The target is the HTH-type transcriptional regulator BetI from Caulobacterales.

Target sequence: MDLMNEDHPEAKAPGRQRDRVARGQTIVAAAKDILSESGFADFGINSIARRAGCDKQLIYRYFDGLEGLADVIGTDIADELSAELEGFTRQEAPKTYAAWVERLAVGLLALFRSNRIIQKIAAWELASPSSLTAIMAAARAKRLNAWMVGLRGTLKPPEGLDTGALNAIIIGAVQHLAMSASAFQSQAGMQLETEADWQRAEAALLHIVRQTYGATDAS

Starting nanobody, numbered sequentially along the chain: QVQLQESGGGLVQAGGSLTLSCAVSGLTFSIEVMGWFRQAPGKEREFVAAISWDGDSTYYTDSVKGRFTISRDNAKNTVFLQMNSLKPEDTAVYYCAAPKLFIKGLLEFPEAYDYWGQGTQVTVSS

Folding the sequences together gives this model.
């Protein structure tokens, strides 16, 4: 379908082009609200259009349906997460690969602990995989990876370590701690309720990262 | 932050060719699409062309199809607009732009774009 459908009266007025952009943004916001409230159970064309106060044909026209919208939302969430992570790192740029991993690990722990939206989305994606959740997860991962690579810059991973696998394990552990804390206030016998509990988890995470990456020059 | 800087504008005779460049700096990995817009004196900014991050998708307004080609060199973080068979009606200030969030159905609207260059003048004499 033509992006500028001439049967649509708003496409011909200058101020109506600005109205179209605002409506597109409203659709994205409405869909994110539904995800934060109900996960993927209520994530559908009719419910999103109703929440956004728009004709459902606009979702097809702007996003090519739910799949296109899921792709946009995944990317948007990744941008929000990376902005939160940059907030944790704004005081100093990491000067070594190990410092970069420490910064990200601590930042991710704080992020997953405090961001109930990502906790819910991650849990839903694992529990009820579908083409829609796969699209959203892939878009989020692609954008976050691009951000992480850019932030790392010219820092080189240490030779002799599979840093890709090690970092994947660290990220998985951080994500699961946050989800387990949300569900049960504990993980494997460790309490995760109080600030002191989380400081304990952070200290353990930093110990692992430092033992893994802190001695990059074997002696 | 993404920063955009156009170059390559100038005076050219009708029927001639010109190549515009847009240098992209800053957080370039966050860019999913790059667009070119133009603004003639006394007119509103209008969409010219756009290209996806991976170069697989290109988009053109009808008045430039077959004459303009948009391309990307990711190694140089540069987007190009090759303009052939130029007409006096192509005279405008040309801007490169990028949105924070790519929404395909909003690609042709300037308000969907968050990052803008300073513009480069293209003048096509008859």

Every structure and outcome here is computed, not measured.

What happens when the binder swaps L to N at position 27, L to A at 101 and F to Y at 102?

Result: Computed binding drops sharply, with no reliable pose. The binder's L27 and F102 only graze the target, but L101, in CDR3, rests against target V72, T75 and D76. Alanine may be too small to replace it.

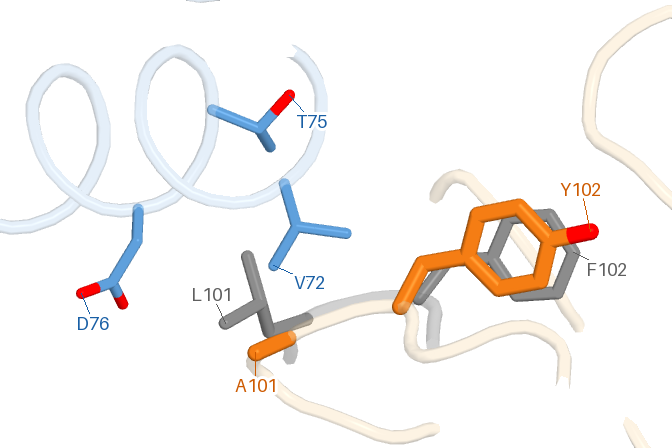
The swaps at 101 and 102 near target V72, T75 and D76, with old side chains gray, new ones orange and target residues blue. Dashes in these pictures mark polar contacts in a single prediction; the text counts only contacts that most of the models share.

How does CDR3 fare with E to D at position 108, F to D at 109 and E to D at 111?

Result: The mutant comes out far behind in the prediction and cannot be placed confidently. Originally, E108 touches target M4, F109 lies against M4, Q17, R20 and V21, and E111 forms a salt bridge with R18. Short, charged aspartates probably cover this surface poorly.

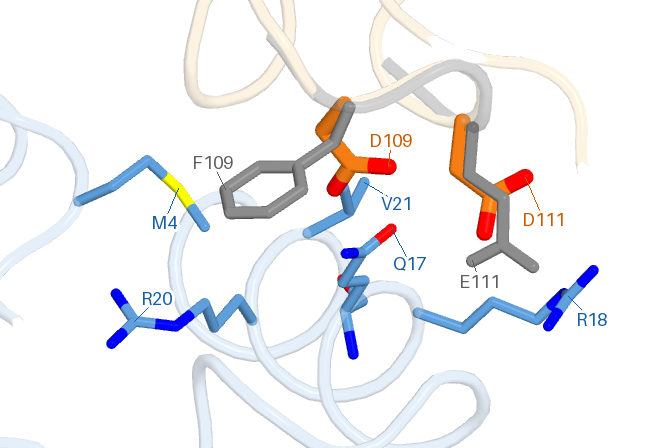
The swaps at 109 and 111, overlaid on the parent pose, with target M4, Q17, R18, R20 and V21.

What about G to F at position 105, F to S at 109 and E to W at 111?

Result: These swaps are expected to hurt badly, leaving the pose uncertain. The binder's G105 makes a backbone-to-backbone hydrogen bond with target Y62, where a bulky side chain might not fit. The ring at 109 and the charge at 111 also disappear, so blame cannot be assigned.

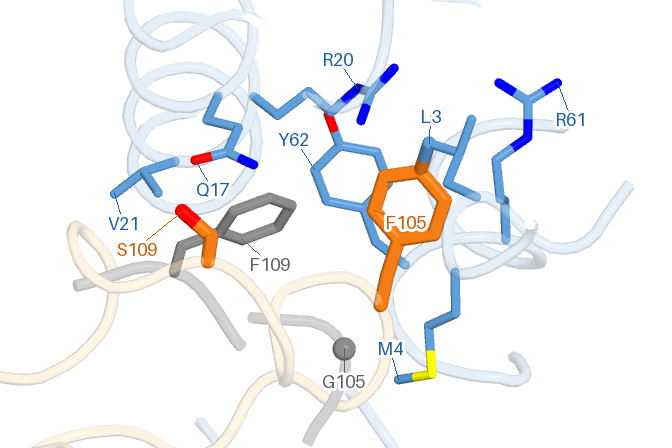
The swaps at 105 and 109 near target Q17, R20, V21 and Y62.

What follows from E to Q at position 32, K to M at 100 and F to P at 102?

Result: Computed binding falls steeply. The binder's Q32 loses glutamate's salt bridge with target R143, while M100 and P102 only brush the target. The pose shifts, bringing binder I31 and W53 into contact but pulling F29 off target A146 and W147.

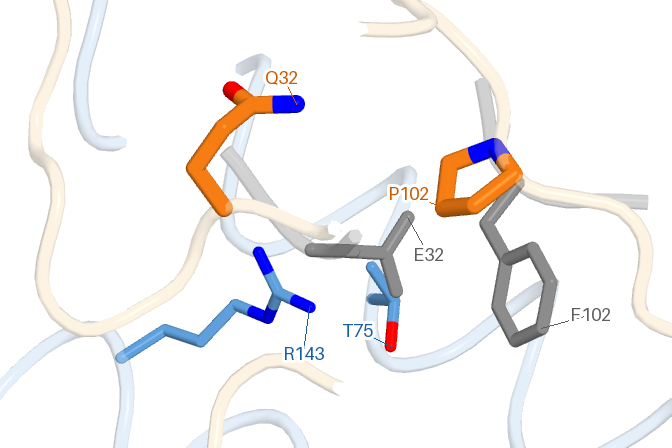
The swaps at 32 and 102 near target T75 and R143, with the old binder overlaid on the new pose.

How does CDR1 respond to I to K at position 31 and V to A at 33?

Result: This pair is expected to enhance affinity, and the mutant becomes the parent sequence. Neither old residue has a steady contact, nor does A33, but K31 makes a backbone hydrogen bond to target R143. The binder shifts, settling W53 against target K142 and R143 and moving E32 away from the like-charged target D71. That repositioning may matter more than lysine's charge.

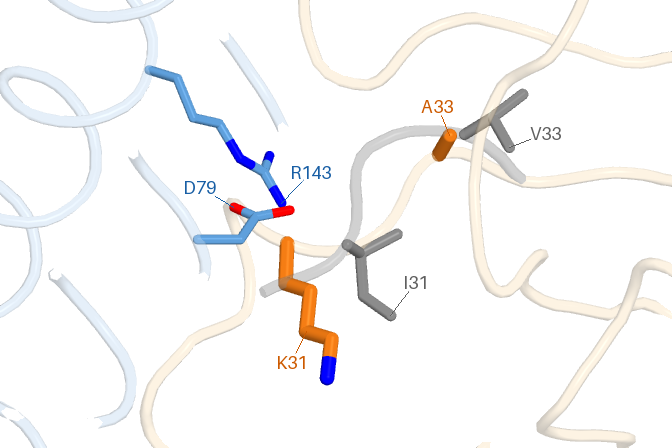
The swaps at 31 and 33 near target D79 and R143, with the old binder overlaid on the new pose.

What do G to D at position 105 and L to D at 106 do in CDR3?

Result: They are predicted to be very harmful, and no dependable pose emerges. The binder's L106 nestles against target R20, V21 and Y62, beside the G105 backbone bond. Burying two negative charges there is probably costly.

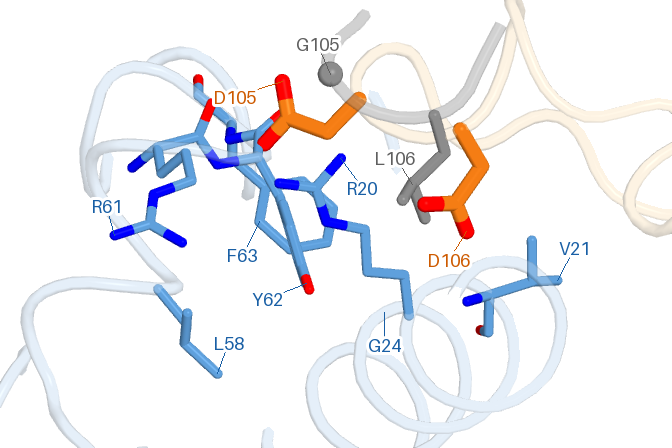
The aspartate swaps at 105 and 106, overlaid on the parent pose, near target R20, V21 and Y62.

And L to F at position 106 with F to P at 109?

Result: Computed binding goes far down, without a trustworthy pose. Phenylalanine keeps binder position 106 hydrophobic but enlarges it. Proline constrains the backbone and removes the ring lying against target Q17 and R20. Either could be responsible.

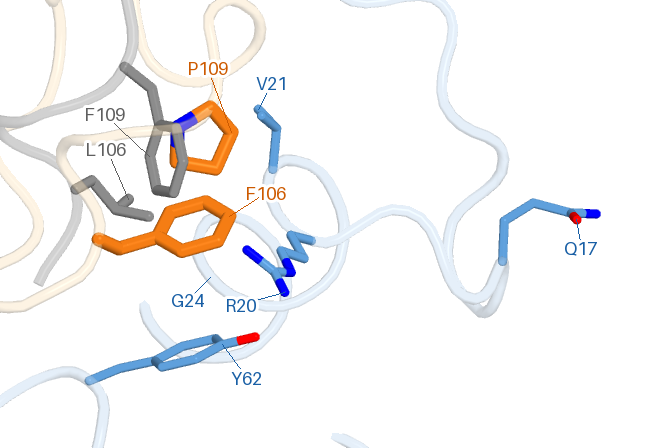
The swaps at 106 and 109 near target Q17, R20, V21 and Y62.

What comes of S to T at position 30, D to V at 56 and I to S at 103?

Result: A large loss of affinity is expected, and the placement is uncertain. The binder's S30 has no steady contact in the parent sequence, but D56, in CDR2, pairs with target K142, and I103 sits against target Y62 and F63. Valine cannot form that salt bridge, and serine offers the rings little hydrophobic surface.

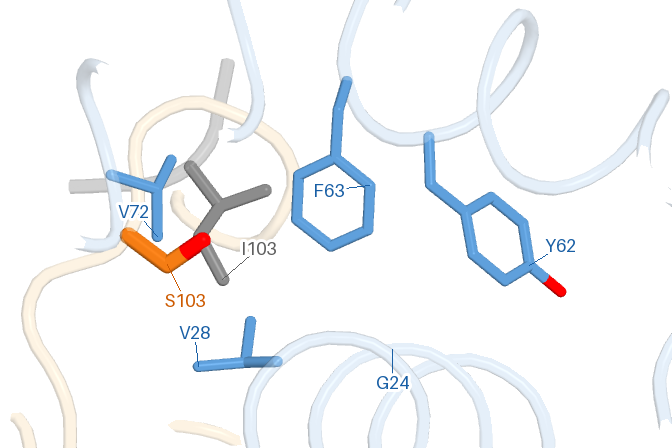
I to S at 103 near target V28, Y62, F63 and V72.

How about S to D at position 30, I to V at 103 and K to D at 104?

Result: The prediction puts this mutant far behind, with no convincing pose. Valine shortens the binder side chain facing target Y62 and F63. Aspartate at 104 may turn lysine's attraction to target D64 into repulsion.

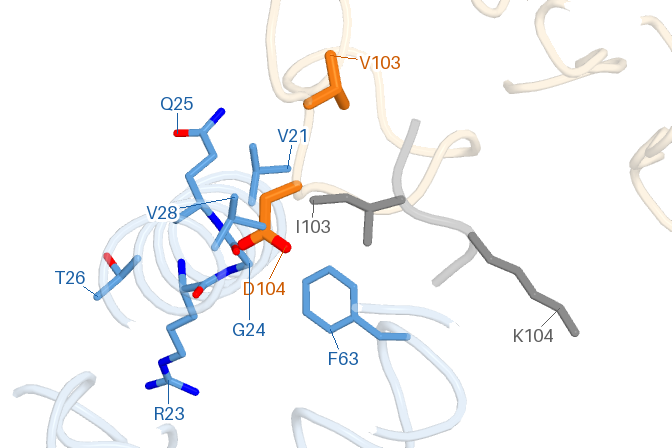
The swaps at 103 and 104, overlaid on the parent pose, with target V21, G24, V28 and F63.

What is the effect of S to Y at position 30 and F to V at 102?

Result: The pair is expected to reduce affinity greatly. Yet binder Y30 gains packing and a backbone hydrogen bond with target R143, and V102 grazes target V72 just as phenylalanine does. These contacts do not explain the drop.

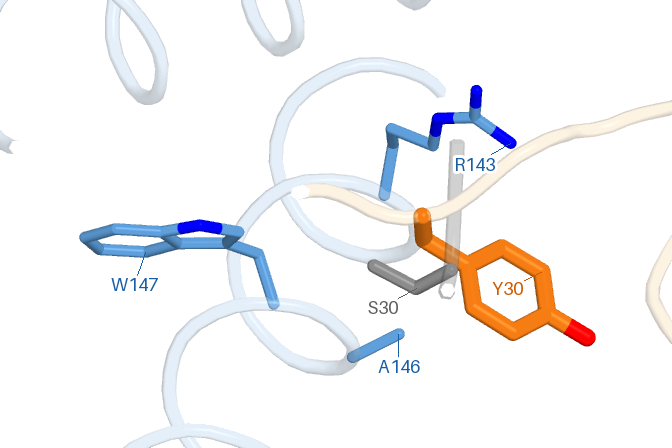
S to Y at 30 near target R143, A146 and W147.

What happens with K to R at position 100 and K to V at 104?

Result: The swaps are predicted to be harmless but no real help, so the parent sequence stays. Binder position 100 has no steady contact either way. V104 gives up the salt bridge with target D64 and only skims Y62, suggesting that this bridge is dispensable.

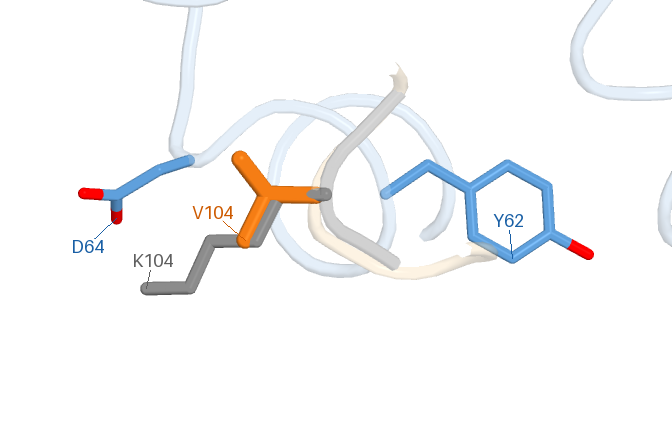
K to V at 104 near target Y62 and D64.

How do K to Y at position 31, L to P at 106 and F to L at 109 fare?

Result: Computed binding plunges, and the pose is unresolved. The swaps alter binder residues that contact target R143, Y62 and R20. Proline may distort CDR3 beside the G105 hydrogen bond, and leucine lacks phenylalanine's flat face.

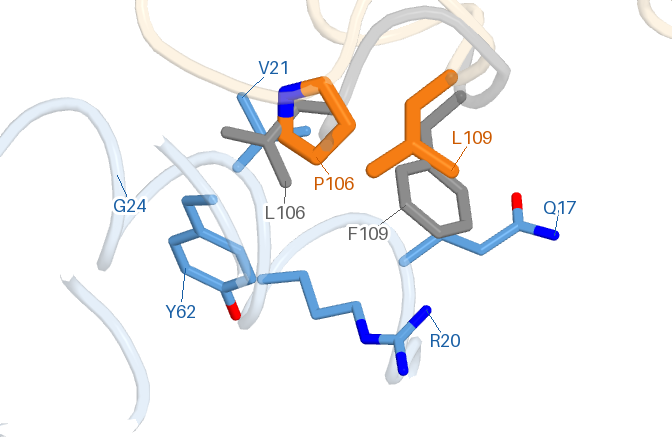
The swaps at 106 and 109, overlaid on the parent pose, near target Q17, R20 and Y62.

What about L to D at position 27, L to I at 106 and P to N at 110?

Result: This combination is expected to hurt severely and yields no reliable pose. The binder's L27 has no steady contact and P110 only brushes target Q17, but both might support loop shape. Isoleucine branches closer to the backbone than leucine and could fit worse against target R20, V21 and Y62.

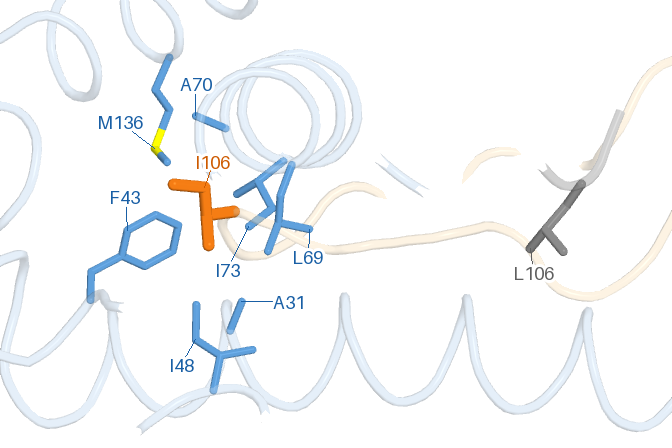
L to I at 106, overlaid on the parent pose, with target F43, I48, L69 and I73.

What do S to K at position 57, K to R at 100 and F to Y at 109 bring?

Result: Computed binding goes up, and this mutant becomes the parent sequence. Binder positions 57 and 100 previously lacked steady contacts, but K57 now forms a salt bridge with target D71 and R100 leans on Q25. Y109 keeps its ring against target Q17 and R20 and adds a hydrogen bond to R20, while binder T28 loses touch with target E86. No single swap can take the credit.

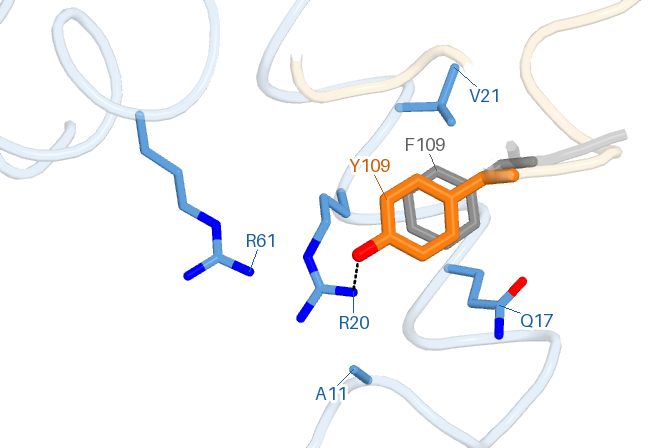
F to Y at 109 near target Q17, R20, V21 and R61.

The best design carries K31, A33, K57, R100 and Y109. It comes out far ahead of the start in the prediction, with a confidently modelled interface.

Final sequence: QVQLQESGGGLVQAGGSLTLSCAVSGLTFSKEAMGWFRQAPGKEREFVAAISWDGDKTYYTDSVKGRFTISRDNAKNTVFLQMNSLKPEDTAVYYCAAPRLFIKGLLEYPEAYDYWGQGTQVTVSS

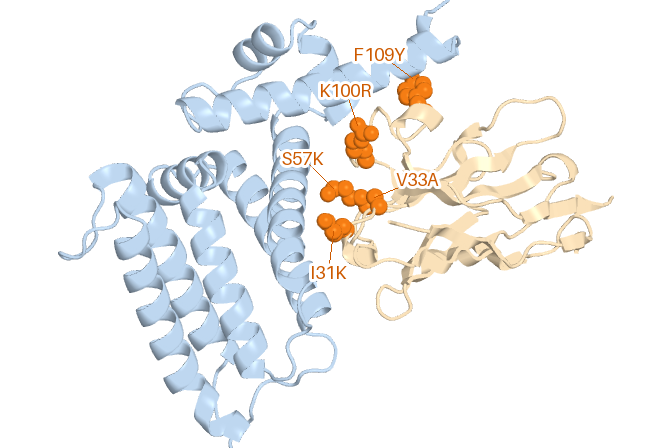
The final complex, target pale blue and binder pale orange, with side chains that differ from the start as orange spheres.

The predictions favor a largely hydrophobic CDR3: L101 against target V28 and D76, I103 against Y62 and F63, and L106 against R20 and Y62. They also favor glycine at 105, bonded to the Y62 backbone, and an aromatic ring at 109, with tyrosine adding a hydrogen bond to target R20.

Elsewhere, the favored binder places W53 and the backbone of K31 against target R143, and matches charges: D54 and D56 with target K142, and K57 with D71. Lysine at 104 appears optional.

The predictions argue against aspartate or proline at 106 and 109, smaller residues at 101 and 103, and any side chain at 105. Because every mutant combines swaps, these position-by-position preferences remain inferences.